Engineer: The target is the protein GlxC from Roseovarius, or possibly one domain of it.

Target sequence: MQTYDLEADGLRGLNAALQGASGNETGWEVVNPRGSHAIAVGLDARLDVTVKGSTGYYCAGMNQQATVRVAGSVGPGVAENMMSGTVIVEGDASQYAGATGHGGLLVIKGNASSRCGISMKGIDIVVGGNVGHMSAFMGQAGHLVVCGDAGDALGDSIYEAKLFVRGSVKSLGADCIEKEMRPEHIEKLRELLEKAGIDADPSEFKRYGSARKLYNFKVDNAY

Starting minibinder, 83 residues: GRDLDEIAEEYEERVEEADDVEAVLKEFVQEIEDYIDNNDLSDEQVERAIMAHARVGRVVMMSKQASPRMMQLLEKLFKKIYQ

What is the site like?

Analyst: It is mostly loops, plus a helical stretch carrying Arg12, Asn15 and Gln19. The target's loops offer nonpolar and aromatic surface, including Ala38, Tyr57, Tyr58, Met62, Ile118 and Phe137, alongside the acidic Asp44 and Glu80. The binder meets them with its third and fourth helices. All structures and outcomes here are computed predictions, untested by experiment.

Engineer: Is E75L good or bad for predicted binding?

Analyst: Good. The binder's Glu75, in helix 4, hydrogen-bonds to target Gln64 but lies near the negative charge of target Asp44. Leucine gives up that bond and rests against target Met62. Losing the repulsion and adding nonpolar contact probably outweigh the lost bond. E75L is carried forward.

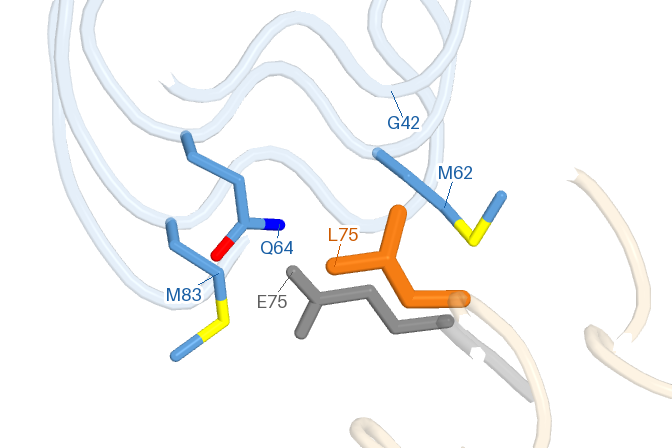
E75L, with the old side chain in gray, the new one in orange, and target Gly42, Met62, Gln64 and Met83 in blue. Here and below, any dashes link polar atoms that lie close in one sampled model; the text follows the consensus of the predictions, so the two can differ.

Engineer: Does R58Y give better predicted affinity than the best design so far has?

Analyst: No, poorer. The binder's Arg58, in helix 3, lies against target Glu80 and Tyr96 and forms a salt bridge with Glu80. Tyrosine keeps both neighbours and also reaches target Ala99 and Ile118, but it has no charge. The added contact apparently cannot replace the salt bridge, so arginine stays.

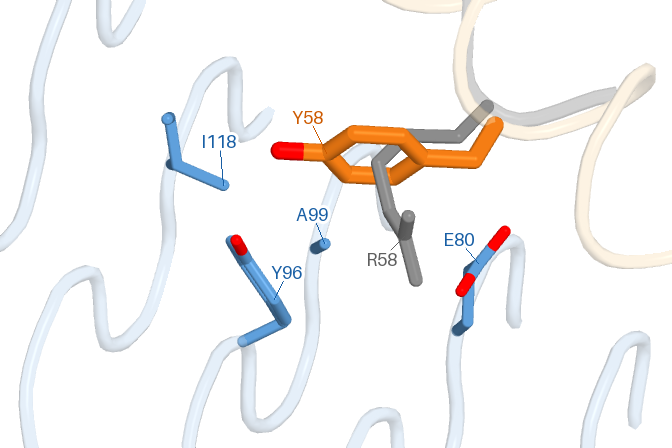
R58Y beside target Glu80, Tyr96, Ala99 and Ile118.

Engineer: What happens to binding if we go with M61Y?

Analyst: It is predicted to get far weaker. At this helix 3 position, both residues touch target Asn81 and Thr100 and make a backbone hydrogen bond to target Lys121. Elsewhere, binder Leu41 loses its backbone hydrogen bond to target Arg12, and binder Met71 trades target Asn81 for His102. The rigid ring may shift how the binder sits, though the local contacts don't explain so large a drop. Methionine is retained.

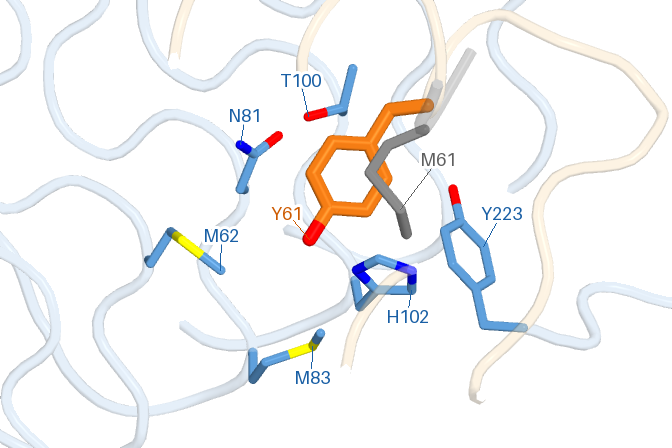
M61Y among target Met62, Asn81, Met83, Thr100, His102 and Tyr223.

Engineer: Following S63D, how does the mutant compare with the best design so far?

Analyst: It is predicted to bind comparably. Position 63 is in a binder loop, where neither serine nor aspartate keeps up any contact with the target. The edit is not kept.

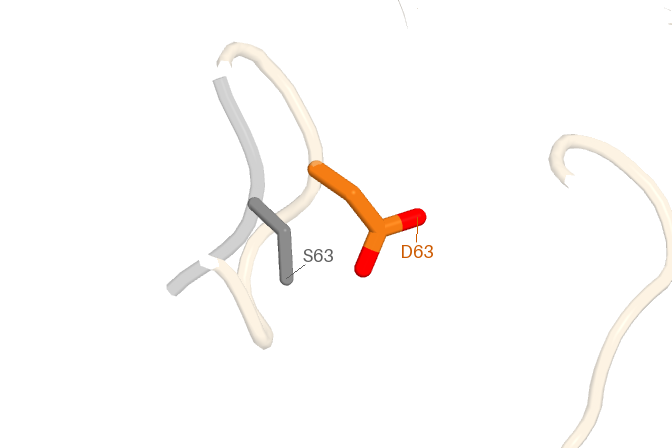
S63D, with no target residue near enough to be drawn.

Engineer: Good or bad for binding: L75S?

Analyst: Bad, by the prediction. The binder's Leu75 rests on target Met62, whereas the short, polar serine only grazes target Met62 and Gln64. This suggests that leucine contributes useful packing beyond simply lacking a negative charge. Leucine stays.

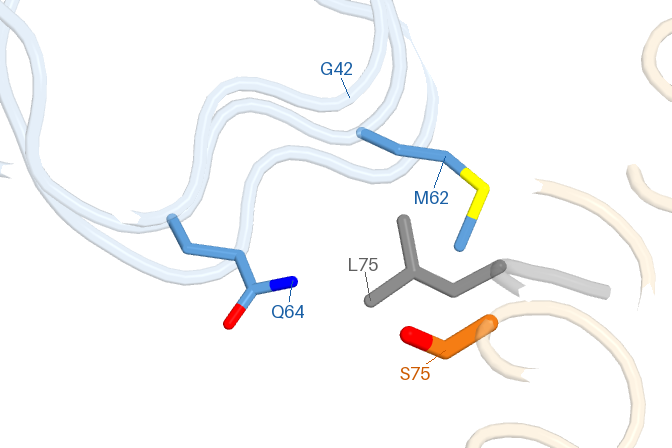
L75S near target Gly42, Met62 and Gln64.

Engineer: Does M71W give better affinity than the best design so far has?

Analyst: Yes, the predicted affinity is better. The binder's Met71, in helix 4, contacts target Met62, Asn81 and Met83. Tryptophan lies against target Met62, Gln64 and Met83 and hydrogen-bonds to Asn81, including its backbone. Binder Phe78 also gains contact with target Tyr58. A broad ring with an NH donor seems to suit this partly polar patch, and M71W joins E75L.

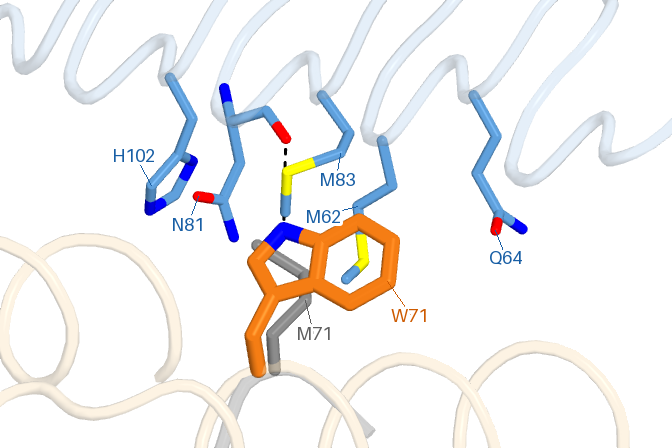
M71W with target Met62, Gln64, Asn81, Met83 and His102.

Engineer: What happens to binding with R58H?

Analyst: Modelled binding gets weaker. Histidine still touches target Glu80 and Tyr96, but a hydrogen bond to Glu80 replaces the salt bridge. Binder Trp71 also loses a hydrogen bond to target Asn81, although binder Met61 and Met62 gain some packing. Histidine is shorter than arginine and mostly neutral, so this result, like the tyrosine one, points to a need for positive charge within reach of target Glu80. Arginine remains.

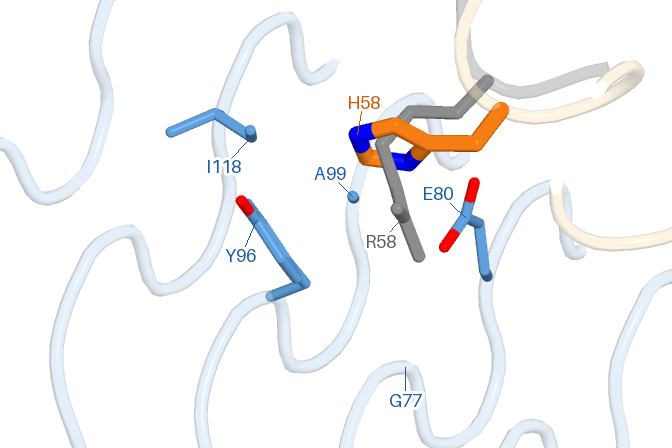
R58H near target Gly77, Glu80, Tyr96, Ala99 and Ile118.

Engineer: After M62N, how does the mutant compare with the best design so far?

Analyst: It is predicted to bind far worse. The binder's own Met62, in helix 3, nestles against target Ile118 and Phe137. Asparagine loses both and hydrogen-bonds to target Ser119 instead. A small amide is probably poor cover for that hydrophobic surface, and the edit is dropped.

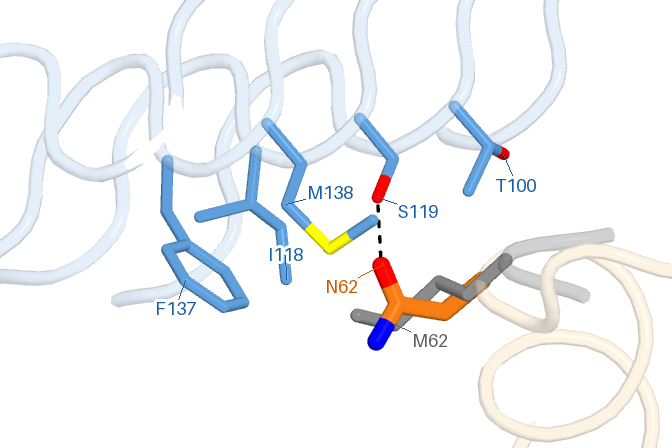
M62N beside target Thr100, Ile118, Ser119, Phe137 and Met138.

Engineer: Is L75Y good or bad for predicted binding?

Analyst: Neither. In the best design so far, binder Leu75 only brushes target Gly42, Met62 and Gln64. Tyrosine presses against these and target Asp44, and hydrogen-bonds to Asp44, Gln64 and the Gly42 backbone. The cost of stripping water from those polar groups may cancel what the new bonds offer. Leucine is kept.

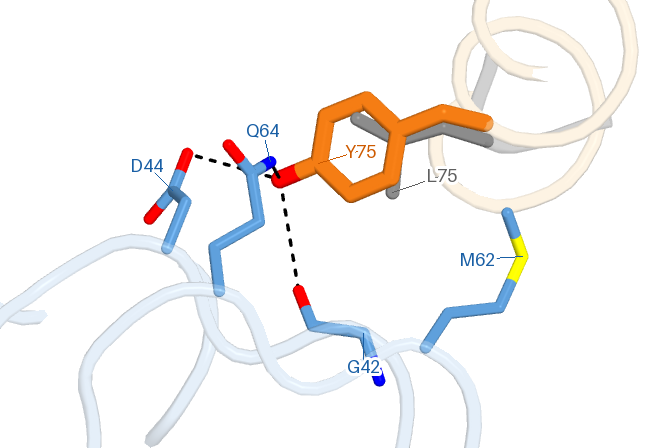
L75Y with target Gly42, Asp44, Met62 and Gln64.

Engineer: Does I50F improve on the affinity of the best design so far?

Analyst: Yes, the computed affinity is better. The binder's Ile50, in helix 3, touches only target Ala38. Phenylalanine keeps that contact and extends to target Tyr57 and Tyr58. Packing among aromatic rings likely explains the gain, which comes even though binder Tyr82 loses a hydrogen bond to target Asn15. I50F is carried forward with E75L and M71W.

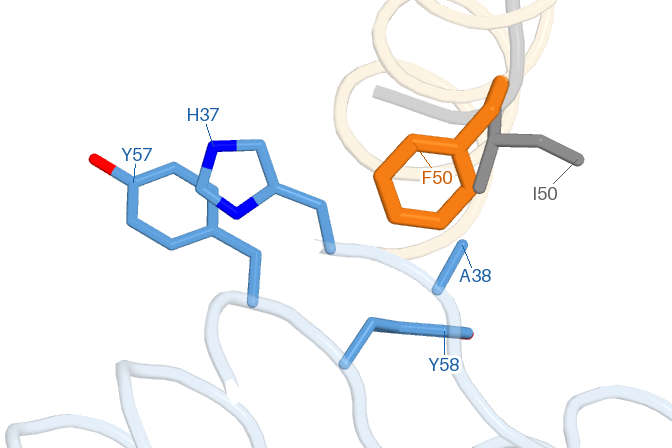
I50F beside target His37, Ala38, Tyr57 and Tyr58.

Engineer: What happens to binding if we go with D40N?

Analyst: Nothing much; predicted binding is roughly unchanged. This binder loop position has no lasting contact with the target as either aspartate or asparagine, so its charge seems to matter little. Aspartate stays.

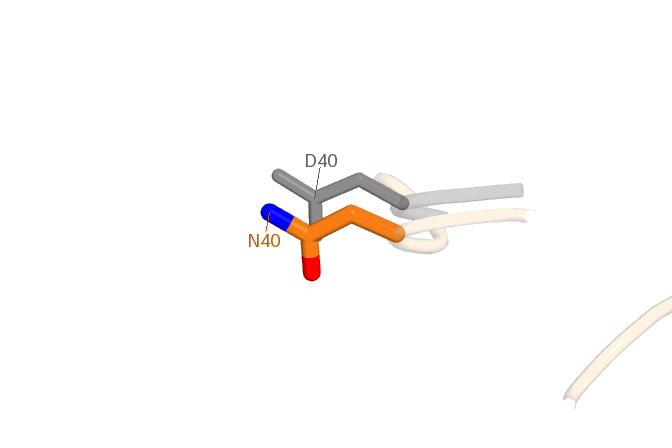
D40N, with no target residue close enough to show.

Engineer: Following Y82N, how does binding compare with that of the best design so far?

Analyst: It is expected to be worse. The binder's Tyr82, in helix 4, lies across target Arg12, Asn15 and Val41. Asparagine keeps only Asn15 of these and adds a hydrogen bond to target Gln19. Binder Phe50 also loses contact with target Tyr57 and Tyr58, so the large ring at position 82 may help seat the neighbouring helix too. Tyrosine is retained.

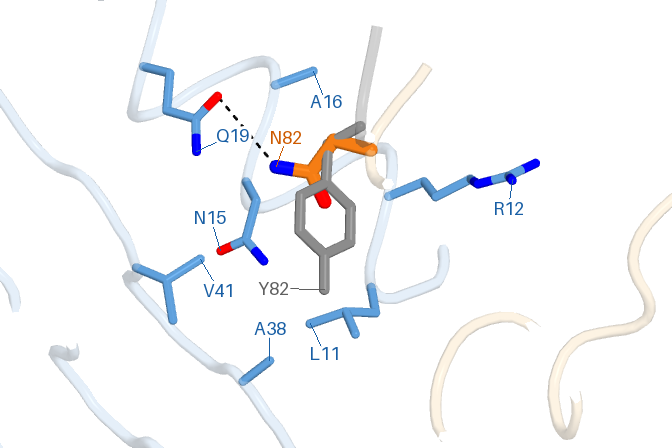
Y82N among target residues including Arg12, Asn15, Gln19 and Val41.

Engineer: Good or bad for binding: F50R?

Analyst: Bad, and by a large predicted margin. The binder's Phe50 sits against target Ala38, Tyr57 and Tyr58, while arginine only skims target Leu11, His37 and Ala38. The aromatic packing is gone, and a charge is probably unwelcome on a surface that accepts isoleucine and prefers phenylalanine. The edit is dropped.

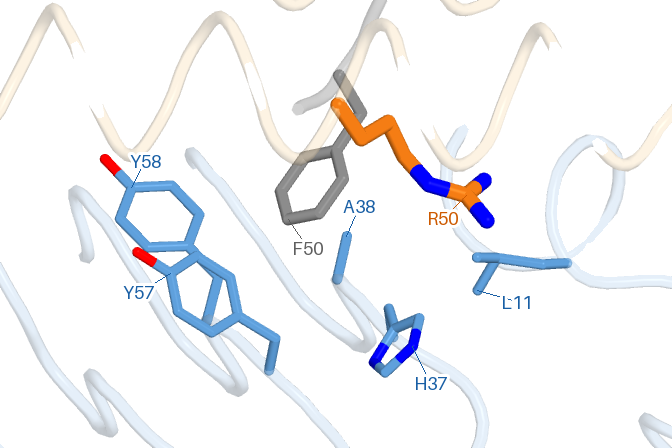
F50R near target Leu11, His37, Ala38, Tyr57 and Tyr58.

Engineer: Does M62F give better affinity than the best design so far has?

Analyst: No, predicted affinity is about equal. Where the binder's Met62 contacts target Ile118 and Phe137, phenylalanine contacts target Thr100, Ile118 and Ser119. Set beside the asparagine mutant, this suggests that a sizeable hydrophobic group against Ile118 matters more than its exact shape. Methionine stays.

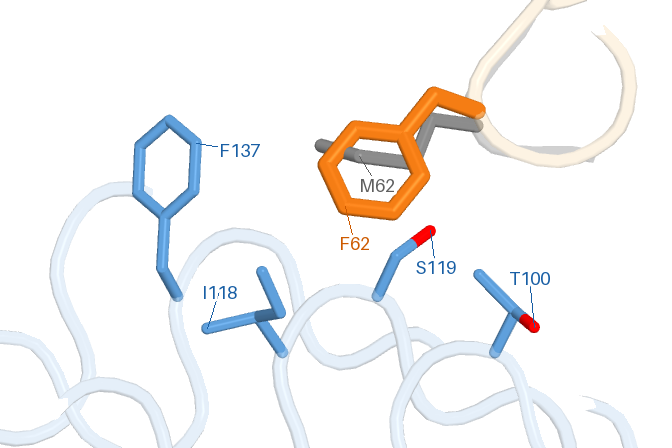
M62F with target Thr100, Ile118, Ser119 and Phe137.

Engineer: What happens to binding with V46K?

Analyst: It is predicted to be roughly unchanged. The binder's Val46, in helix 3, leans on target Arg12, and lysine puts a like charge near that arginine. Binder Lys79 loses its salt bridge with target Asp44, while binder Leu75 and Phe78 gain packing and binder Gln83 gains a backbone hydrogen bond to target Arg12. These shifts may offset one another. Valine remains.

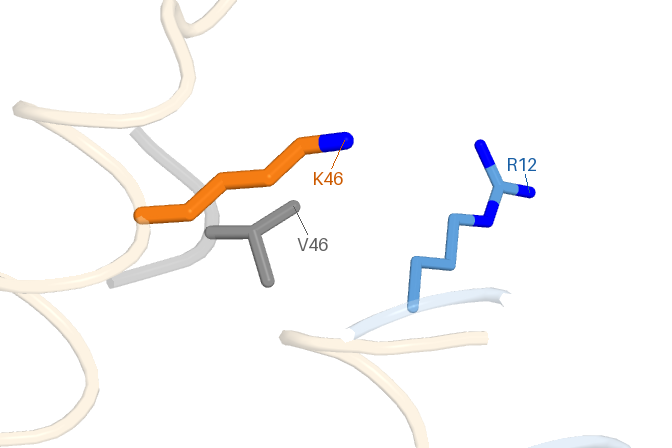
V46K beside target Arg12.

Engineer: After S67N, how does the mutant compare with the best design so far?

Analyst: Its modelled binding is comparable. One small polar residue replaces another in a binder loop, and neither engages the target consistently. The edit is not kept.

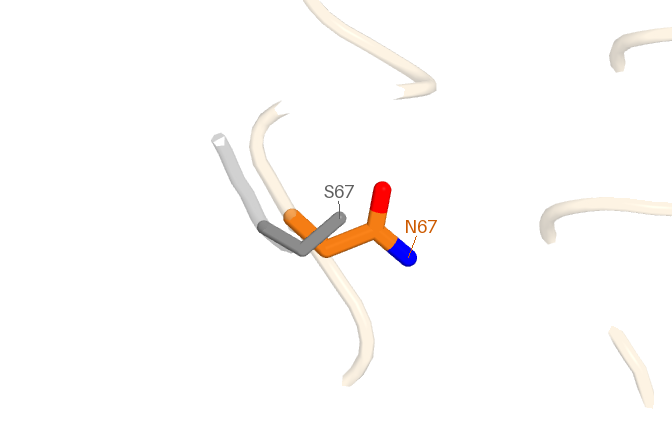
S67N, with no target residue near enough to appear.

Engineer: Is A54V good or bad for predicted binding?

Analyst: Neither good nor bad. At this helix 3 position, alanine and valine both rest on target Tyr58. There seems to be room for the extra bulk, but it reaches nothing new. Alanine stays.

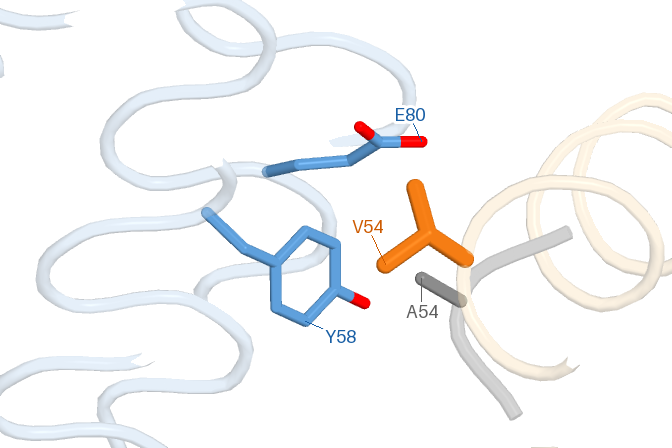
A54V near target Tyr58 and Glu80.

Engineer: Which design ranks best overall?

Analyst: The one with I50F+M71W+E75L. It is predicted to bind far better than the starting design, and its interface is modelled with confidence.

Its sequence: GRDLDEIAEEYEERVEEADDVEAVLKEFVQEIEDYIDNNDLSDEQVERAFMAHARVGRVVMMSKQASPRMWQLLLKLFKKIYQ

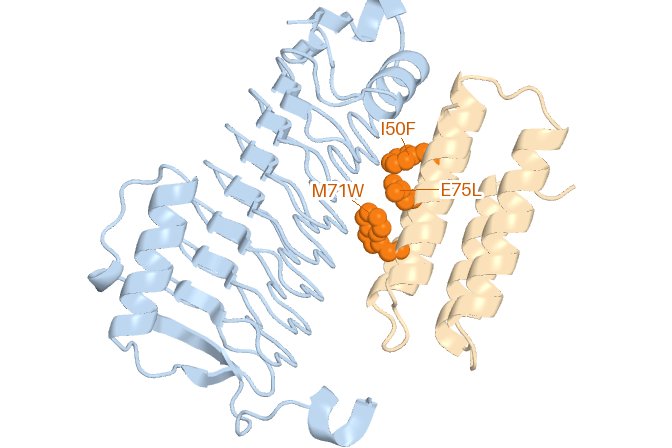
The whole final complex, with the target in pale blue, the binder in pale orange, and the side chains of I50F+M71W+E75L as orange spheres.

Engineer: So what does this target want from a binder?

Analyst: The predictions favor a largely hydrophobic face on two helices, with a few well-placed polar groups. On binder helix 3, that means phenylalanine at 50 against target Tyr57 and Tyr58, arginine at 58 paired with target Glu80, methionine at 61, and methionine or phenylalanine at 62 against target Ile118. On helix 4, they favor tryptophan at 71 bonding to target Asn81, leucine or tyrosine at 75, and tyrosine at 82 across target Arg12, Asn15 and Val41. Binder Phe78 and Lys79 also make contacts, but no mutant tests them.

They disfavor small polar residues at binder positions 62, 75 and 82, glutamate at 75 near target Asp44, arginine at 50, tyrosine at 61, and loss of the salt bridge at 58. The edits at 46 and 54 and at loop positions 40, 63 and 67 make little predicted difference. Nor is a new hydrogen bond enough by itself: at 62 and 82, trading packing for one weakens predicted binding.